# Side-chain replacements in an antibody against a bacterial PIN-like protein

The starting design was an antibody Fv that sat across helices, a strand and a loop of a bacterial DUF5615 family PIN-like protein. All structures and binding outcomes here came from computation rather than measurement.

Target: MKILLDHNLDRRLKNSLSDFECWTTQEMGWSNAQNGELLSLAEVEGFAVLLTADANIKAQQNLSGRLISVLVLRALNNRLVTHIEMLEDVRSELSKIRKGEVVEIFHR

Starting design: VH: EVQLVESGGGLVRPGRSLRLSCTVSGFLFYYYPMSWVRQAPGKGLEWISFIGDKKNGETKEYAASVKGRFTISRDDSKNIAYLQMNSLKTEDTAVYYCTRAVGKDSSSGYGAFFNVWGQGTTVTVSS VL: DIQMTQSPSSLSASVGDRVTITCRTSQDISDKLAWYQQKPGKAPKLLIFDADDLRTGVPSRFSGSGSGTVFTLTISSLQPEDFAAYYCQQYYNFPPTFGQGTRLEIK

Structure prediction before any mutation:
Amino acid sequence: MKILLDHNLDRRLKNSLSDFECWTTQEMGWSNAQNGELLSLAEVEGFAVLLTADANIKAQQNLSGRLISVLVLRALNNRLVTHIEMLEDVRSELSKIRKGEVVEIFHR
Amino acid sequence: EVQLVESGGGLVRPGRSLRLSCTVSGFLFYYYPMSWVRQAPGKGLEWISFIGDKKNGETKEYAASVKGRFTISRDDSKNIAYLQMNSLKTEDTAVYYCTRAVGKDSSSGYGAFFNVWGQGTTVTVSS
Amino acid sequence: DIQMTQSPSSLSASVGDRVTITCRTSQDISDKLAWYQQKPGKAPKLLIFDADDLRTGVPSRFSGSGSGTVFTLTISSLQPEDFAAYYCQQYYNFPPTFGQGTRLEIK
């Protein structure tokens, strides 16, 4: 499963997802891409999931018919340590997420 | 699959012209800046030219060694980048690599690193 | 133009060795440094960007460090496939410039 970390995540998070093929928007050159364009860029290059902290993507984007899915991390802050604490839930959702789906994961 | 395939290399005499093509696939070409990097036999890497995407003005940059002689261009509808090389010199003899470039921040004017490379095409300029 | 000086220019080492290659720059480039590997007859391959960010798919035995004017590439346990040329490249300003290269050979 090929996963893309959005630029609103700490790119060091990929080091804690080494069990997946996890890429960053920074290494792809997509740090300035808006959500619709980012999804198109990622889909064409074979990404299955966009991992993001952008809470607006669910309301703004219709992924029906797309090959890429979105997993949104929702937390009180977006620190690396907070997102690392969510990774068990992330792995669980990655095992069951369907094409074109937007799924939110909440941190307490 | 992301691919960059260079073509158009060959043997030419000094003072002549040659056009290199870089045909791309597996990514949205219009989004990316592109660059050419060359390597003379037994030597290191030399950046020679850069072309930006249209959204950022399709800016063109050249190394001093080729400025005024080489022209970079792109045709986004065909997924091809070009390098027109005029007034070729023996010191232009090299393998020419097409590269996909990544700028740190397009608004800051920073340069680029090269995240995808083609296999290269050889240009030999000899009497 | 920003000058890039690599050391050593060549290095002989054995499988399993820890090796370090240094890149020095003529001015402060922040973290805007990339490392490339090139095997004989092949195109260069990006290993590291932003001084210490490992490109996905590159083995974890590779690491980068540094900021400003001095940068290092380290291979923690050399493997047979690591015998290659290595180049640093700055992208702080145009023109992008490369180091002269370091050839890593099997002892």

Residues are numbered sequentially along each chain, not by an antibody convention.

In CDR-H1, heavy-chain Leu28, Tyr31 and Tyr32 covered a largely hydrophobic patch around target Trp30, Leu41 and Val44. Nearby, heavy-chain Arg100 formed a salt bridge with target Glu45. In CDR-L2, light-chain Asp50 and Asp53 met the positive charges of target Arg11 and Lys14, while light-chain Arg55 and Thr56 lay against the target strand at Trp23. Each trial was compared with the baseline, the best design up to that point.

## Trial 1: Heavy-chain Y31N/Y32K/K55R

Applied to the starting design, Y31N/Y32K/K55R was predicted to be highly detrimental to binding. Heavy-chain Tyr31 had rested against target Trp30, Ala33, Glu37 and Leu41, and its neighbour Tyr32 had hydrogen-bonded to target Trp30 and Glu45. Heavy-chain Lys55, in CDR-H2, had only grazed target Glu37. The variant could not be placed reliably. Losing both rings probably stripped away useful packing, although no replacement was tested alone.

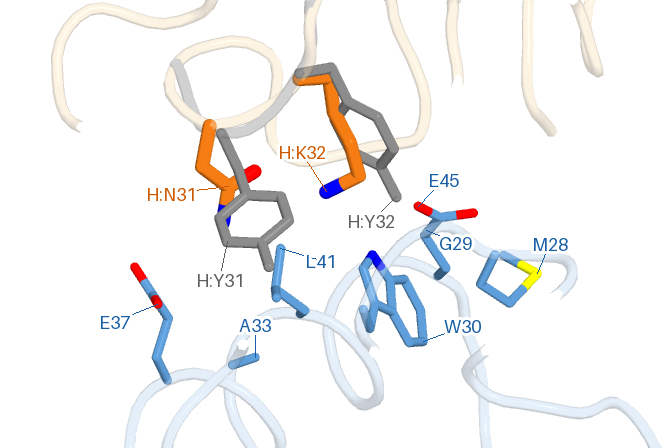
Heavy-chain Y31N/Y32K overlaid on the baseline pose, with old side chains gray, new ones orange and target residues, including Trp30, Leu41 and Glu45, blue. Here and below, any dashes link polar atoms that lie close in one sampled model; only those that persist from model to model count as bonds in the text.

## Trial 2: Light-chain P96A

With P96A, predicted binding remained about the same as the baseline's. Neither proline nor alanine at this CDR-L3 position made lasting contact with the target, which may explain the tolerance. Proline was retained.

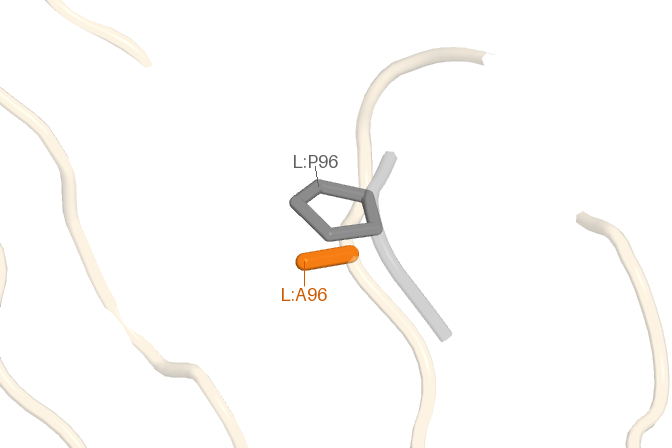
Light-chain P96A, with no target residue near enough to draw.

## Trial 3: Light-chain L54Y/T56V

Introducing L54Y/T56V gave much looser modelled binding, and the pair was dropped. Light-chain Thr56 had hydrogen-bonded to target Lys14, Glu27 and the Cys22 backbone. Valine, similar in shape but lacking a hydroxyl, merely lay against target Glu21 and Trp23. Light-chain Tyr54 only skimmed the surface, without the backbone hydrogen bond that leucine had made to target Lys14. Light-chain Phe49 and Asp53 also lost some packing, suggesting that the whole CDR-L2 region had been unsettled.

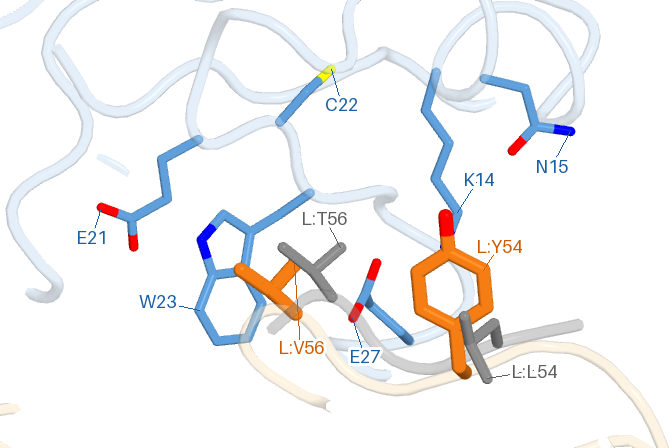
Light-chain L54Y/T56V beside target Lys14, Glu21, Cys22, Trp23 and Glu27.

## Trial 4: Heavy-chain F27Y

The F27Y variant was expected to bind about as strongly as the baseline. Either ring at this CDR-H1 position leaned on target Glu45, so the extra hydroxyl seemed easily accommodated. Heavy-chain Tyr32 gained a hydrogen bond to the target Met28 backbone without evident benefit, and phenylalanine stayed.

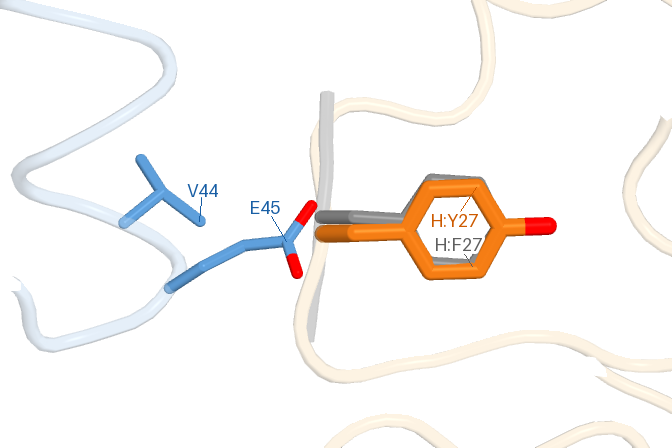
Heavy-chain F27Y beside target Val44 and Glu45.

## Trial 5: Heavy-chain Y32R, light-chain R55I/T56I

Applied together, heavy-chain Y32R and light-chain R55I/T56I were predicted to harm binding severely. Heavy-chain Tyr32 had lain against target Trp30, and light-chain Arg55 against target Trp23. Isoleucine could not supply the side-chain hydrogen bonds of light-chain Thr56. Disturbing both chains' footholds was a plausible cause, but no dependable complex emerged, and the baseline stood.

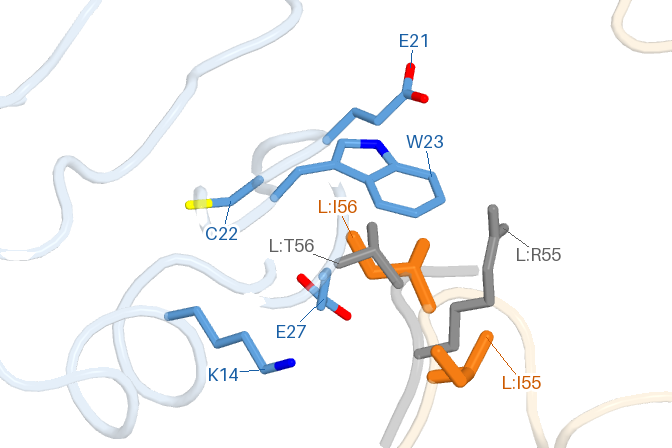
Light-chain R55I/T56I beside target Lys14, Cys22, Trp23 and Glu27.

## Trial 6: Heavy-chain D105G/G111A, light-chain D31N

With heavy-chain D105G/G111A and light-chain D31N, predicted binding improved, and all three entered the baseline. Heavy-chain Asp105, in CDR-H3, had only brushed target Asn32, and glycine made no persistent contact. The other positions, in CDR-H3 and CDR-L1, had none before or after. The contacts therefore did not explain the gain, though removing negative charge or altering loop flexibility may have contributed.

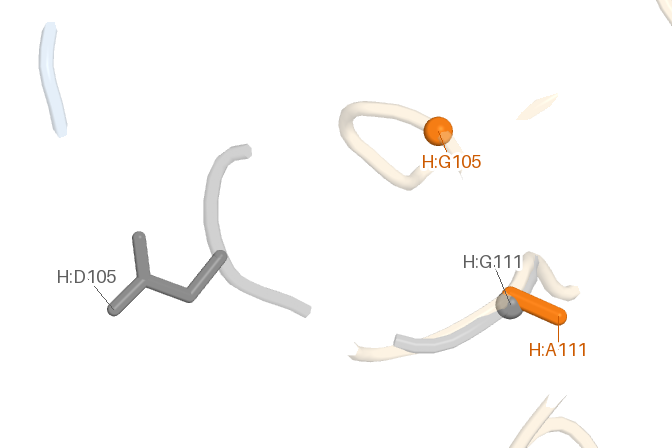
Heavy-chain D105G/G111A, with the old binder overlaid on the new pose and no target residue near enough to draw.

## Trial 7: Heavy-chain Y32F/N115I, light-chain T56L

Introducing heavy-chain Y32F/N115I and light-chain T56L made computed binding far looser, so the set was discarded. Each replacement removed a hydrogen-bonding side chain. Heavy-chain Tyr32 had bonded to target Trp30 and Glu45, heavy-chain Asn115 in CDR-H3 to the target Glu27 backbone, and light-chain Thr56 to target Cys22 and Glu27. The variant's position was uncertain, but nonpolar substitutes would presumably leave such partners unsatisfied.

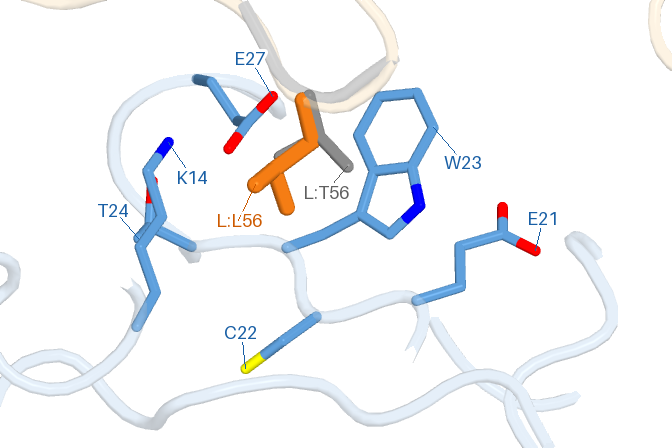
Light-chain T56L overlaid on the baseline pose near target Cys22, Trp23 and Glu27.

## Trial 8: Heavy-chain Y32H

The Y32H variant was predicted to bind more strongly and became the baseline. Histidine kept the hydrogen bond to target Trp30, but gave up tyrosine's packing there and its bond to target Glu45. Elsewhere, heavy-chain Lys55 gained a salt bridge with target Glu37, while heavy-chain Tyr31 lost its packing against target Trp30. A smaller polar ring perhaps fitted this site more comfortably, even with less direct contact.

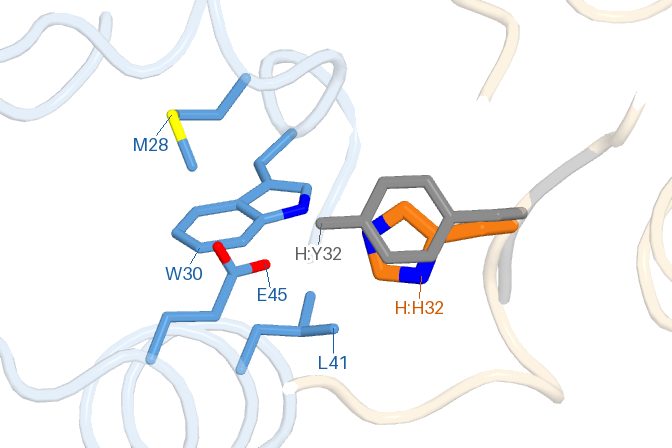
Heavy-chain Y32H among target Met28, Trp30, Leu41 and Glu45.

## Trial 9: Heavy-chain G26D/F113Y

Applied to this baseline, G26D/F113Y was predicted to be strongly detrimental and was not kept. Heavy-chain Tyr113, in CDR-H3, hydrogen-bonded to the target Gln26 backbone where phenylalanine had made only glancing contact, and heavy-chain Tyr31 regained target Trp30. Heavy-chain Asp26, like glycine before it, scarcely reached target Val44 and Glu45. These contacts did not account for the loss. Possible causes included repulsion from that glutamate or a need for glycine's flexibility in CDR-H1.

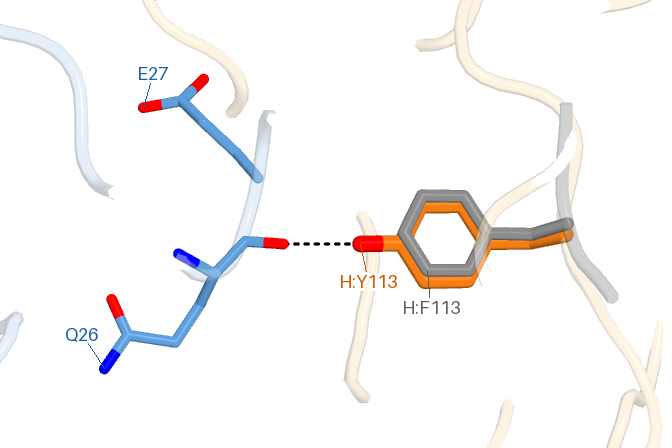
Heavy-chain F113Y beside target Gln26 and Glu27.

## Trial 10: Heavy-chain G26L, light-chain F49M

With heavy-chain G26L and light-chain F49M, modelled binding deteriorated sharply, leaving the baseline in place. Light-chain Phe49, a framework residue, had covered target Gln26 and Glu27, whereas methionine held only Glu27. Heavy-chain Leu26 added no firm contact, and heavy-chain Val2 lost its packing against target Glu45. The flat aromatic face may have mattered, as may the glycine, which was also removed in trial 9.

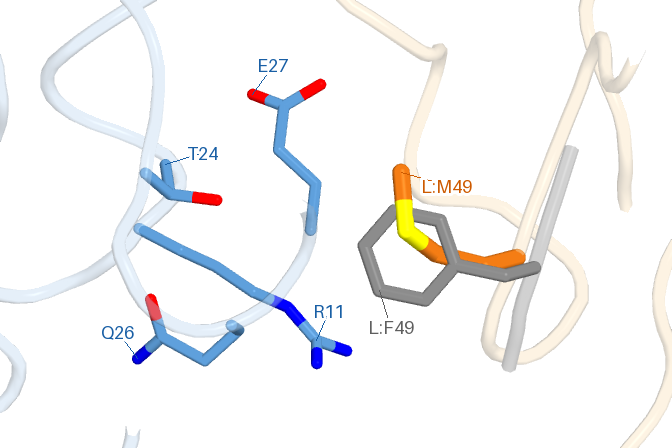
Light-chain F49M beside target Arg11, Thr24, Gln26 and Glu27.

## Trial 11: Heavy-chain Y110H

The Y110H variant was expected to bind roughly as strongly as the baseline. Neither ring at this CDR-H3 position engaged the target consistently, so there was apparently little to gain or lose. Tyrosine was kept.

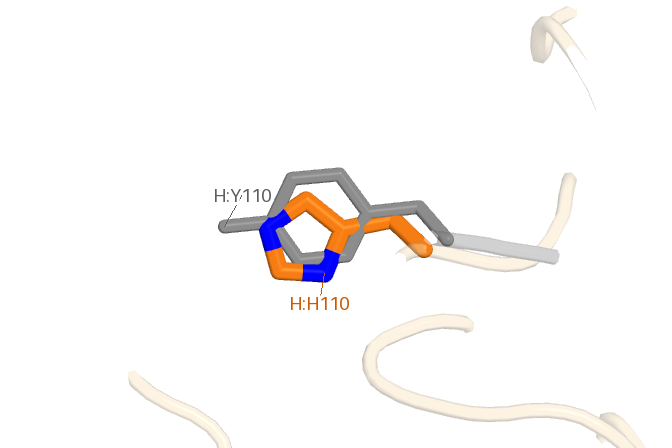
Heavy-chain Y110H, with no target residue close enough to show.

## Trial 12: Heavy-chain F27I/N115S, light-chain R55E

Applied together, heavy-chain F27I/N115S and light-chain R55E were predicted to impair binding greatly and were rejected. Heavy-chain Phe27 had rested on target Glu45, heavy-chain Asn115 had bonded to the target Glu27 backbone, and light-chain Arg55 had lain along target Trp23. Isoleucine lacked the ring, serine had a shorter reach and glutamate reversed the charge. Any of these could have contributed, but the model offered no trustworthy arrangement to inspect.

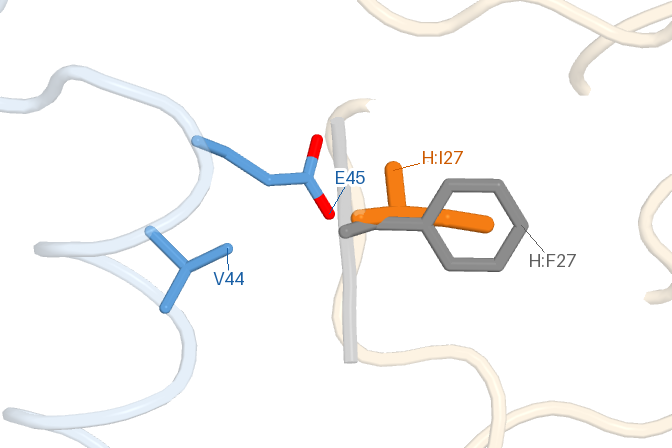
Heavy-chain F27I overlaid on the baseline pose near target Val44 and Glu45.

## Trial 13: Heavy-chain E58Y/S107D

Introducing E58Y/S107D gave tighter predicted binding, and both replacements were carried forward. Neither position, in CDR-H2 and CDR-H3 respectively, made sustained contact with the target before or after. Heavy-chain Tyr31 recovered its packing against target Trp30, while heavy-chain Lys55 lost its salt bridge with target Glu37. The benefit was presumably indirect, perhaps through loop positioning, and could not be assigned to either replacement.

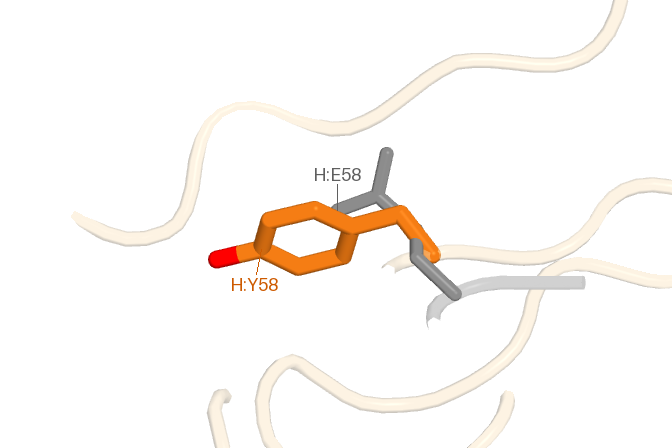
Heavy-chain E58Y, with no target residue near enough to draw.

## Trial 14: Heavy-chain H32Y

The H32Y variant was predicted to bind less strongly, so histidine stayed. Tyrosine kept the hydrogen bond to target Trp30 and restored both the packing there and the bond to target Glu45. As in trial 8, the better-connected residue fared worse. Accommodating the larger ring may have cost more than its contacts returned.

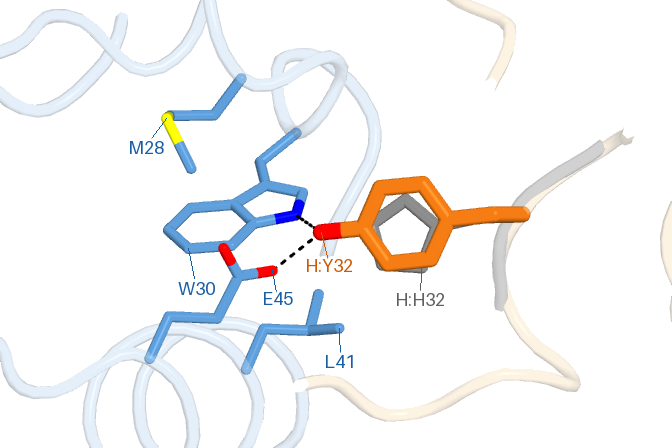
Heavy-chain H32Y among target Met28, Trp30, Leu41 and Glu45.

## Trial 15: Heavy-chain Y31R/V102F

Applied to the baseline, Y31R/V102F was predicted to be very damaging to binding and was set aside. Heavy-chain Tyr31 had spanned target Trp30, Ala33, Glu37 and Leu41, and heavy-chain Val102, in CDR-H3, had fitted against target Gly29. Arginine may have suited the largely nonpolar patch poorly, and phenylalanine may have crowded the target loop. No reliable placement was found to check either idea.

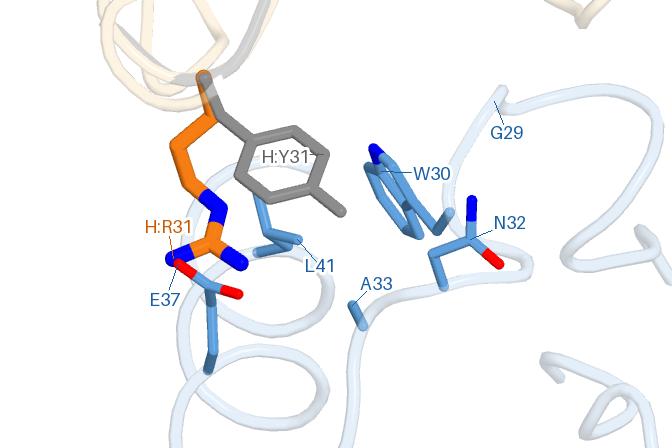
Heavy-chain Y31R overlaid on the baseline pose near target Trp30, Ala33, Glu37 and Leu41.

## Trial 16: Heavy-chain L28D/Y30H, light-chain F49N

With heavy-chain L28D/Y30H and light-chain F49N, computed binding deteriorated steeply, and the baseline was retained. Heavy-chain Leu28 had nestled against target Ser40, Leu41 and Val44, a helical surface probably ill suited to aspartate. Light-chain Phe49 had covered target Gln26 and Glu27, whereas heavy-chain Tyr30 had hardly reached target Glu37. Lost packing was a likely cause, although the variant's own contacts remained unresolved.

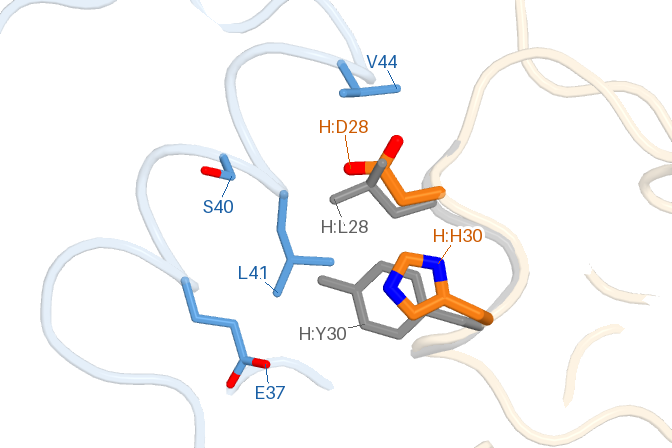
Heavy-chain L28D/Y30H overlaid on the baseline pose near target Glu37, Ser40, Leu41 and Val44.

## The final design

The best design came from trial 13 and carried heavy-chain Y32H/E58Y/D105G/S107D/G111A and light-chain D31N. It was predicted to bind far better than the starting design, with a confidently modelled interface. Among its new residues, only heavy-chain His32 contacted the target consistently.

Final design: VH: EVQLVESGGGLVRPGRSLRLSCTVSGFLFYYHPMSWVRQAPGKGLEWISFIGDKKNGYTKEYAASVKGRFTISRDDSKNIAYLQMNSLKTEDTAVYYCTRAVGKGSDSGYAAFFNVWGQGTTVTVSS VL: DIQMTQSPSSLSASVGDRVTITCRTSQDISNKLAWYQQKPGKAPKLLIFDADDLRTGVPSRFSGSGSGTVFTLTISSLQPEDFAAYYCQQYYNFPPTFGQGTRLEIK

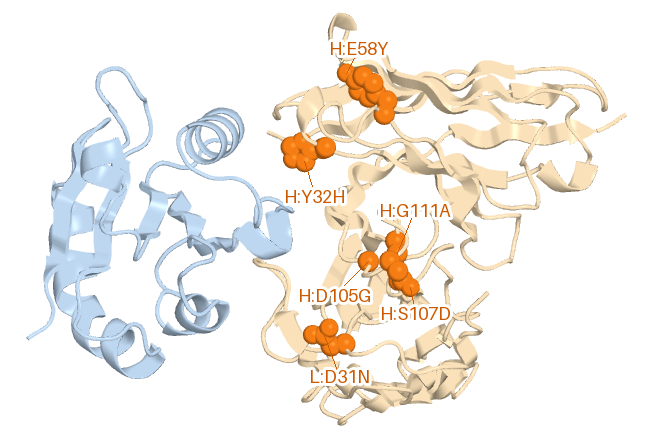
The final complex, with the target pale blue, the binder pale orange and side chains that differ from the start as orange spheres.

## What this target wants from a binder

In the heavy chain, the predictions favored hydrophobic Leu28 and aromatic Tyr31 over the target's Trp30, Leu41 and Val44 patch. Beside them they favored a compact, hydrogen-bonding His32, the only preference isolated by single replacements. Heavy-chain position 27 accepted either phenylalanine or tyrosine against target Glu45. Heavy-chain Val102 supplied modest nonpolar bulk at target Gly29, and heavy-chain Asn115 an amide for the target Glu27 backbone.

In the light chain, the favored designs kept aromatic Phe49 over target Gln26 and Glu27, the long Arg55 side chain against target Trp23, and the small, hydroxyl-bearing Thr56 by target Cys22 and Glu27. Light-chain Asp50 and Asp53 and heavy-chain Arg100 complemented the target's charges, although they were never varied.

The predictions disfavored combinations that put charge on the hydrophobic patch, made light-chain position 56 nonpolar, or replaced heavy-chain Gly26 or light-chain Phe49. They favored preserving the central contacts while varying the surrounding loops, and an added hydrogen bond did not by itself signal improvement.